# Reading a nanobody interface, substitution by substitution

The target is a bacterial Phage-Barnase-EndoU-ColicinE5/D-RelE like nuclease 3 domain-containing protein, possibly just one domain of it: MKMIYSIHHIPIRITDERLYHIISNHPELQNMDDEIEKTLTDPDLIQEGDFGELLAIRLYPKTPITENKYLVVVYKETKQDGFIITAYYTSMFSKRRKVIWKR

The starting binder is a nanobody (VHH): QVQLVESGGGLVQPGGSLRLSCAASGSTSSLNSMGWYRQAPGEQRESVASMSREGYTWYADSVKGRFTISRDNAKNTVALQMNSLKPEDTAVYYCHAGSYSDSGYPDYWGQGTQVTVSS

The site includes the target's helical residues Y20, I23, S24, N25, P27 and E28, strand residues L55, V74, T86 and Y88, and loop residues such as H26, Q30, D50, E53, P64, I65 and R97. Numbering is sequential along each chain, with no antibody scheme applied.

Every structure and binding effect here is computed, not measured. Substitutions are always in the binder, and each step is compared with the parent sequence, the best design so far.

## Step 1: T57P/D102Y

Problem: The starting binder has no reliable pose, so T57 in CDR2 and D102 in CDR3 have no assignable partners. What do proline and tyrosine do here?

Solution: The pair is predicted to be neutral, and the parent stays. The pose remains uncertain, leaving no contacts to interpret.

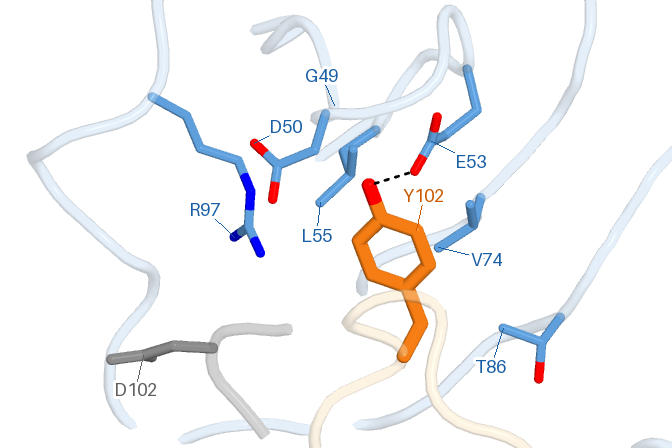
D102Y near target D50, E53, L55 and R97, with the old binder laid onto the new pose; old side chains are gray, new ones orange and target residues blue. These views use one predicted model apiece and draw its polar contacts as dashes; some don't hold up in repeat predictions, and the text doesn't count them.

## Step 2: Y56K/D102Y

Problem: Y56 in CDR2 has no assignable partners either. What if lysine replaces it, alongside D102Y?

Solution: Predicted affinity falls, and the pair is dropped. There is still no dependable pose to explain why.

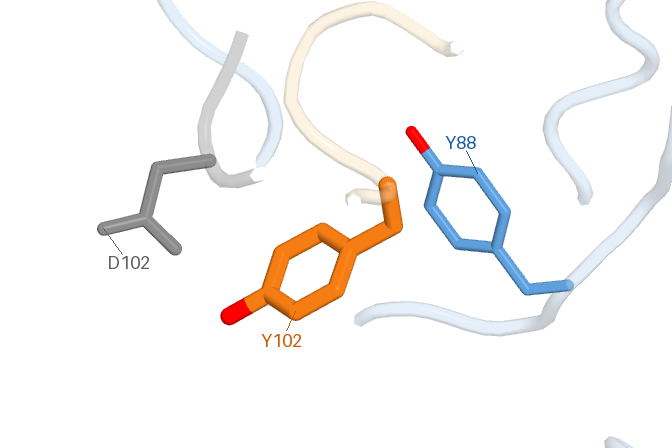
D102Y near target Y88, with the old binder overlaid on the new pose.

## Step 3: S103Y

Problem: S103 is a small CDR3 residue, also without defined contacts. How does a tyrosine fare?

Solution: It is predicted to be beneficial and enters the parent sequence. A pose emerges in which Y103 packs against target G49, E53, L55, V74, Y88 and R97, and hydrogen-bonds to E53 and the D50 backbone. Tyrosine probably suits this mixed surface by offering a ring to the nonpolar groups and a hydroxyl to the polar ones.

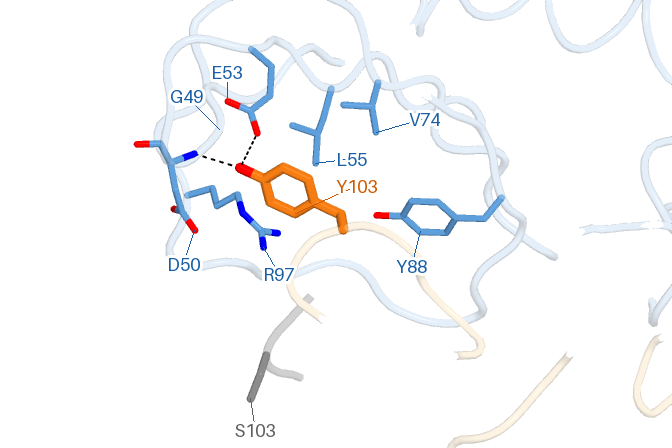
S103Y among target D50, E53, L55, V74, Y88 and R97, with the old binder overlaid on the new pose.

## Step 4: E54Y/S101N

Problem: E54 in CDR2 rests on target I65, close to the like charge of target E28. S101 in CDR3 lies against target Y88. What follows from tyrosine and asparagine?

Solution: Predicted affinity rises, and both are carried forward. Y54 keeps the I65 contact and N101 adds a hydrogen bond to Y88, although binder Y37 loses its bond to target N25. Relief of charge repulsion and the new bond may each contribute.

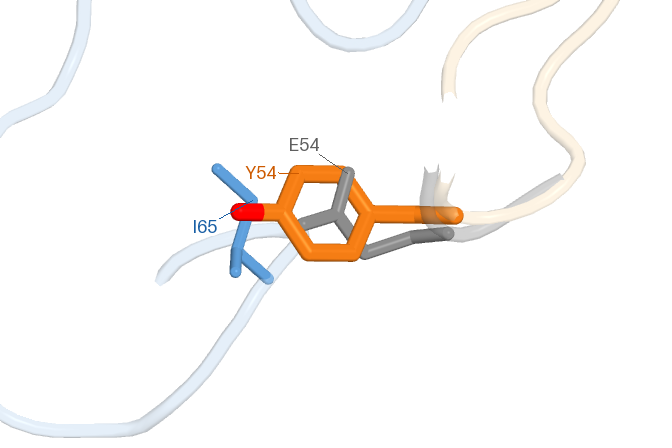
E54Y beside target I65.

## Step 5: S33F/Y100N

Problem: S33 in CDR1 packs against target N25 and hydrogen-bonds to its backbone, while Y100 in CDR3 only grazes target H26 and Y88. What happens with phenylalanine and asparagine?

Solution: The calculation disfavors the pair. F33 touches N25 without the bond, and N100 brushes only Y88. Binder D102 also loses target T86, and binder Y103 its bond to the target's D50 backbone, suggesting a disturbed CDR3.

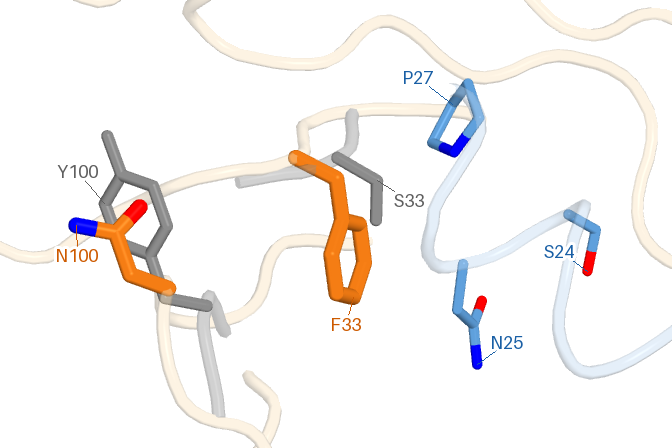
S33F/Y100N, with target S24, N25 and P27.

## Step 6: N32S/Y56F

Problem: N32 in CDR1 hydrogen-bonds to target E28. Y56 lies against target P27, E28 and P64, bonding to the P64 backbone. What do serine and phenylalanine change?

Solution: They are expected to hurt. S32 bonds to the target's N25 backbone instead of E28, and F56 keeps the packing but has no hydroxyl for P64. Binder N101 also loses its bond to target Y88. These lost polar contacts plausibly account for the cost.

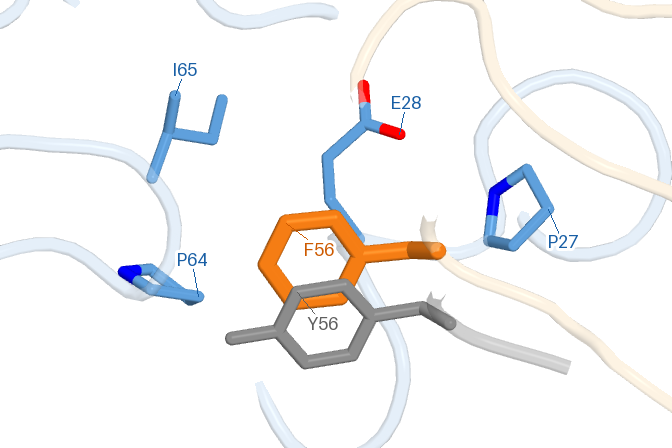
Y56F beside target P27, E28, P64 and I65.

## Step 7: D107G

Problem: D107 in CDR3 makes only glancing contact with target N25. What is the effect of glycine?

Solution: Predicted affinity falls sharply, and no reliable pose remains. So faint a contact hardly explains this. Glycine's flexibility may unsettle the loop.

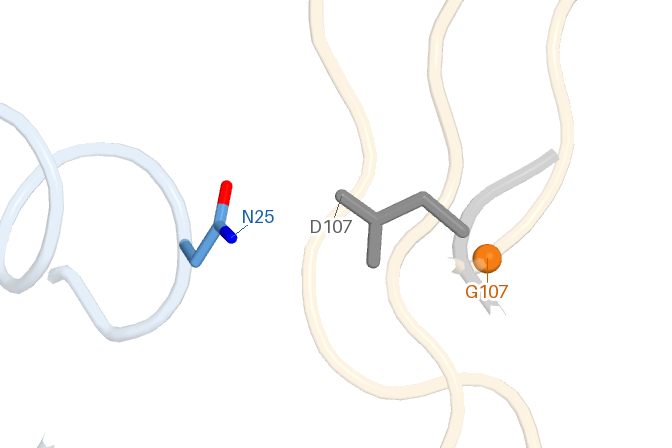
D107G near target N25, with the variant overlaid on the parent's pose.

## Step 8: S33N

Problem: S33 touches target N25 and bonds to its backbone. How does asparagine, also polar, compare?

Solution: It is predicted to be strongly deleterious, and the pose becomes uncertain. Serine's short hydroxyl may have just the geometry this bond needs. Bulk alone is an incomplete explanation, since the variant with F33 retains a pose.

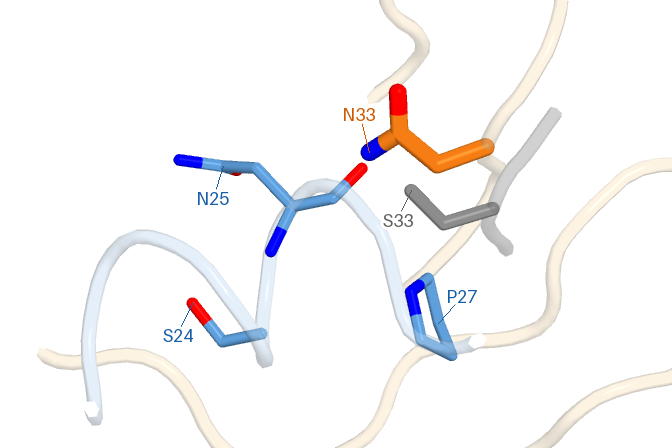
S33N beside target S24, N25 and P27.

## Step 9: N101Y

Problem: N101 both packs against and hydrogen-bonds to target Y88. What does an aromatic side chain do here?

Solution: Predicted affinity decreases. Y101 still lies against Y88 but forms no bond to it, so ring packing apparently does not repay the lost polar contact.

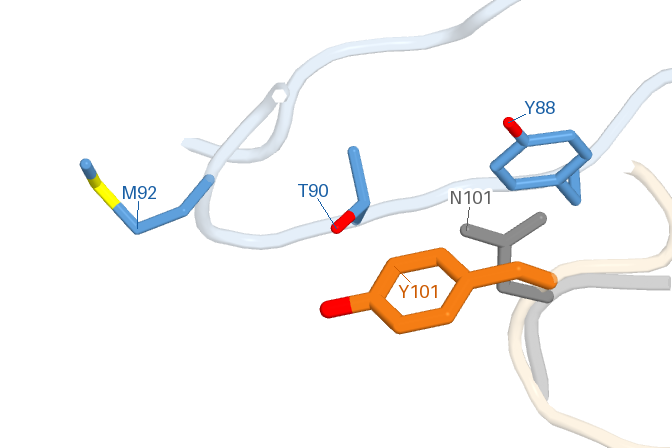
N101Y with target Y88, T90 and M92.

## Step 10: Y103S

Problem: Y103 contacts target E53, L55, V74, Y88 and R97, with bonds to E53 and the D50 backbone. What does serine do in the present parent?

Solution: The calculation disfavors it. S103 merely skims target T86, Y88 and R97. Binder N101 loses its bond to Y88 and binder D102 its packing on target H26, suggesting that the tyrosine also steadies its neighbors.

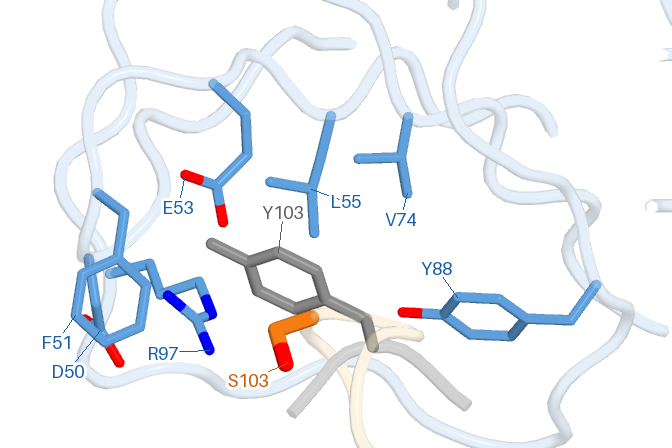
Y103S among target D50, E53, L55, V74, Y88 and R97.

## Step 11: S52A/N101Q

Problem: S52 in CDR2 touches target P27, and N101 bonds to target Y88. What comes of removing the serine's hydroxyl and lengthening the amide side chain?

Solution: The pair is expected to hurt. A52 still meets P27, while Q101 packs on Y88 without bonding, perhaps because its reach is too long. New contacts from binder Y37, D102 and Y103, to target N25, Y88 and G49 respectively, evidently do not compensate. A cost from A52 cannot be excluded.

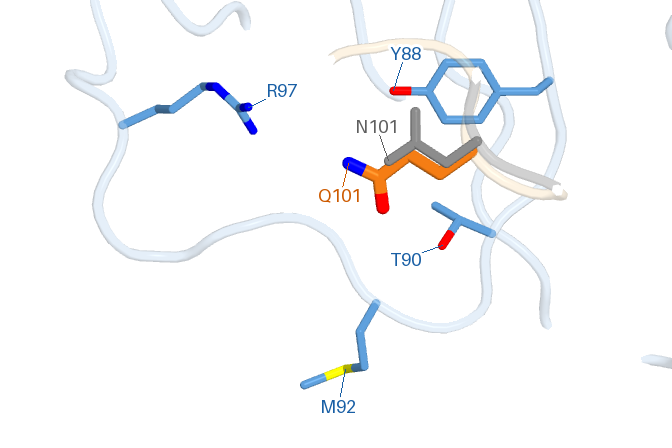
N101Q with target Y88, T90, M92 and R97.

## Step 12: D102Q/Y103S

Problem: D102 packs against and hydrogen-bonds to target H26 and T86, while Y103 occupies the patch around target L55 and V74. How do glutamine and serine fare together?

Solution: Predicted affinity drops steeply. Q102 only packs on target Y88, S103 keeps just a bond to target E53, and binder N101 no longer bonds to Y88. Y103S alone costs less, which suggests that the short carboxylate at 102 matters too.

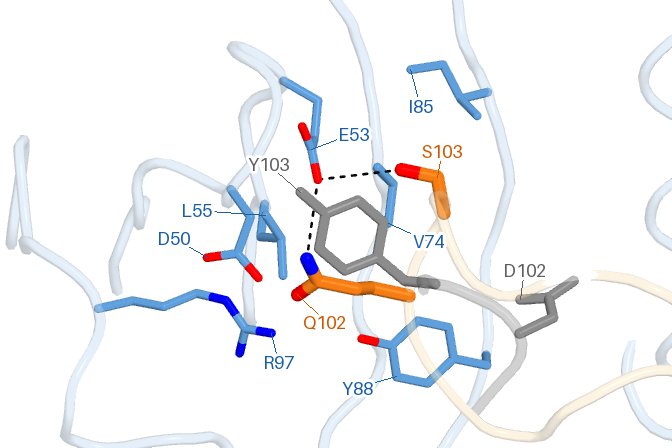
D102Q/Y103S with target D50, E53, L55, V74, Y88 and R97.

## Step 13: T57R/D107L

Problem: T57 bonds through its backbone to target Q30, and D107 lightly touches target N25. What do arginine and leucine bring?

Solution: They are predicted to be deleterious. R57 preserves the backbone bond, but L107 has no lasting target contact. Binder N101 and D102 lose their bonds to target Y88 and T86, and D102 its packing on H26. Together with D107G, this hints that the aspartate supports CDR3, though R57 may share responsibility.

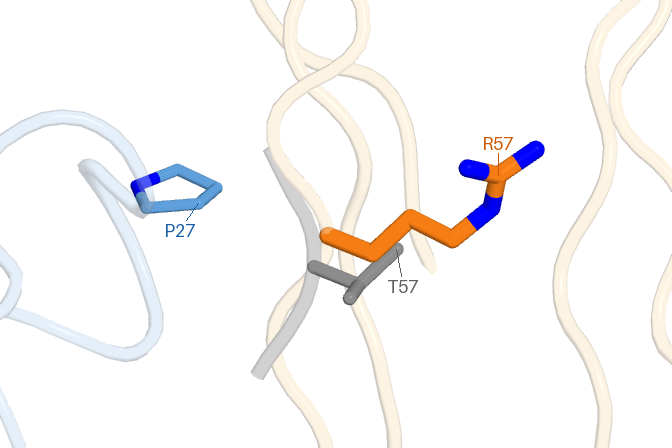
T57R near target P27.

## Step 14: Y103G

Problem: Y103 spans the target surface from D50 and E53 to L55, V74, Y88 and R97. What if it has no side chain?

Solution: Predicted affinity falls. G103 only grazes target T86. As with serine, the likely cost is leaving that surface uncovered.

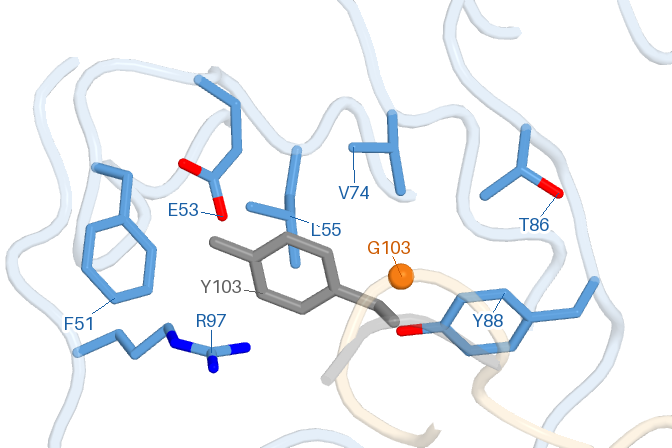
Y103G among target E53, L55, V74, T86, Y88 and R97.

## Step 15: W58I/Y59F

Problem: In CDR2, W58 lies against target Y20, I23, S24 and Q30, while Y59 has no persistent partner. What is the result of isoleucine and phenylalanine?

Solution: The calculation favors the pair, and both join the parent sequence. I58 packs against target Y20, I23 and P27, F59 brushes Y20, and binder Y103 stops packing on target Y88. A compact aliphatic group may fit this nonpolar helix face better than tryptophan, but neither substitution is tested alone.

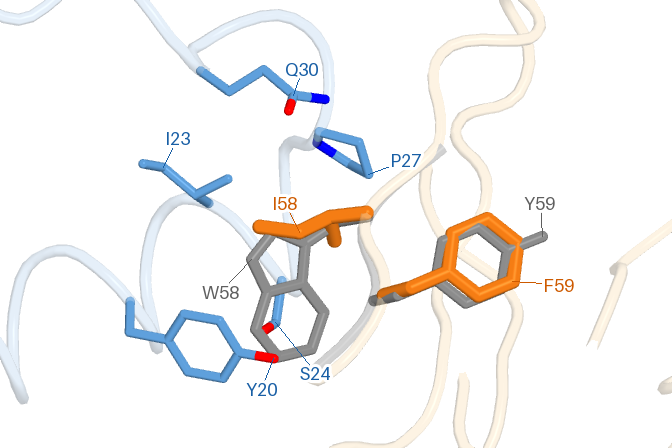
W58I/Y59F with target Y20, I23, S24, P27 and Q30.

## Step 16: S50R

Problem: Binder S50 in CDR2 sits against target S24 and bonds to its backbone. How does arginine behave here?

Solution: It is expected to hurt badly, and the pose is no longer reliable. A long, charged side chain probably cannot fit where serine approaches the helix so closely.

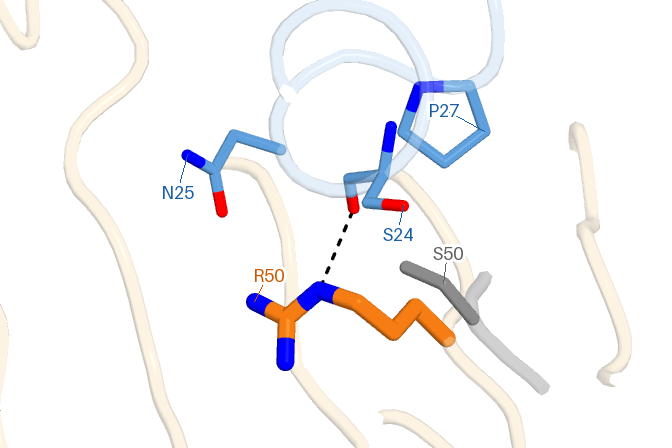
S50R beside target S24, N25 and P27.

## Step 17: Y56F/Y103H

Problem: Y56 bonds to the target's P64 backbone, and Y103 to target E53 and the D50 backbone, each amid broad packing. How do other aromatic rings compare?

Solution: Predicted affinity decreases. F56 retains its packing but loses the bond. H103 still bonds to E53 and touches L55 and V74, but gives up target G49, D50 and R97. Either loss could explain the result.

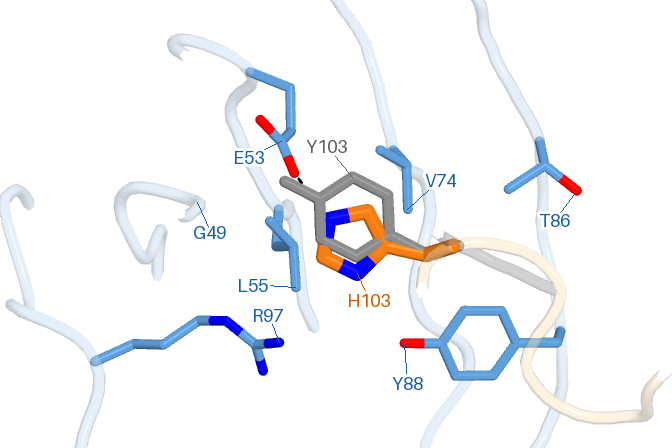
Y103H among target G49, E53, L55, V74, Y88 and R97.

## Step 18: S33R/T57N

Problem: S33 bonds to the backbone of target N25, and the T57 backbone bonds to target Q30. What do arginine and asparagine do?

Solution: The pair is strongly disfavored by the calculation, with no dependable pose. R33 is the likelier cause, since S33N alone also upsets the pose and position 57 bonds through its main chain, but this step does not isolate it.

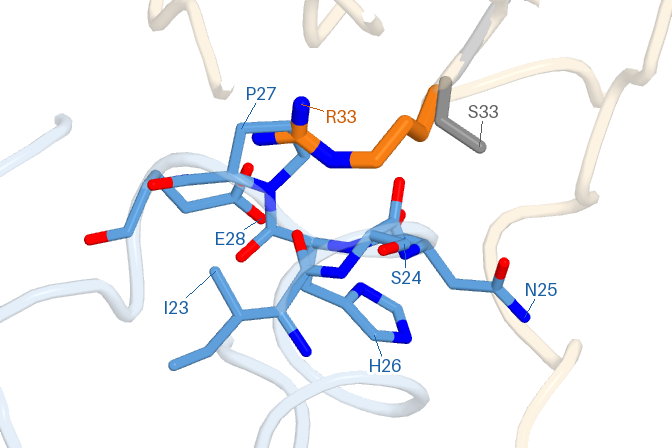
S33R near target I23 through E28, with the variant overlaid on the parent's pose.

## What this target wants

The best design carries E54Y/W58I/Y59F/S101N/S103Y: QVQLVESGGGLVQPGGSLRLSCAASGSTSSLNSMGWYRQAPGEQRESVASMSRYGYTIFADSVKGRFTISRDNAKNTVALQMNSLKPEDTAVYYCHAGSYNDYGYPDYWGQGTQVTVSS

Its predicted affinity is far above that of the start, and its modelled interface is moderately confident.

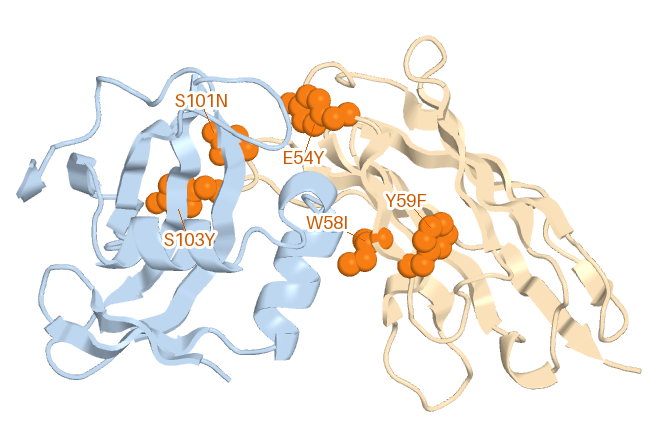
The final complex, with the target pale blue, the binder pale orange and side chains that differ from the start as orange spheres.

In CDR3, the predictions favor tyrosine at 103, covering target L55 and V74 while bonding to E53 and the D50 backbone. Beside it, they favor short polar side chains: N101 for target Y88, and D102 for target H26 and T86. They also favor retaining D107, which bonds to target N25 in the final model.

Along the target's helix, the predictions favor serines at binder 33 and 50, bonding to the backbone of N25 and S24. Evidence from paired substitutions supports N32 for target E28, I58 against target Y20, I23 and P27, Y54 against target I65, and Y56 with its hydroxyl reaching the target's P64 backbone.

The calculations suggest avoiding larger side chains at 33 and 50, smaller ones at 103, longer ones at 101 and 102, glycine at 107, and probably a negative charge next to target E28.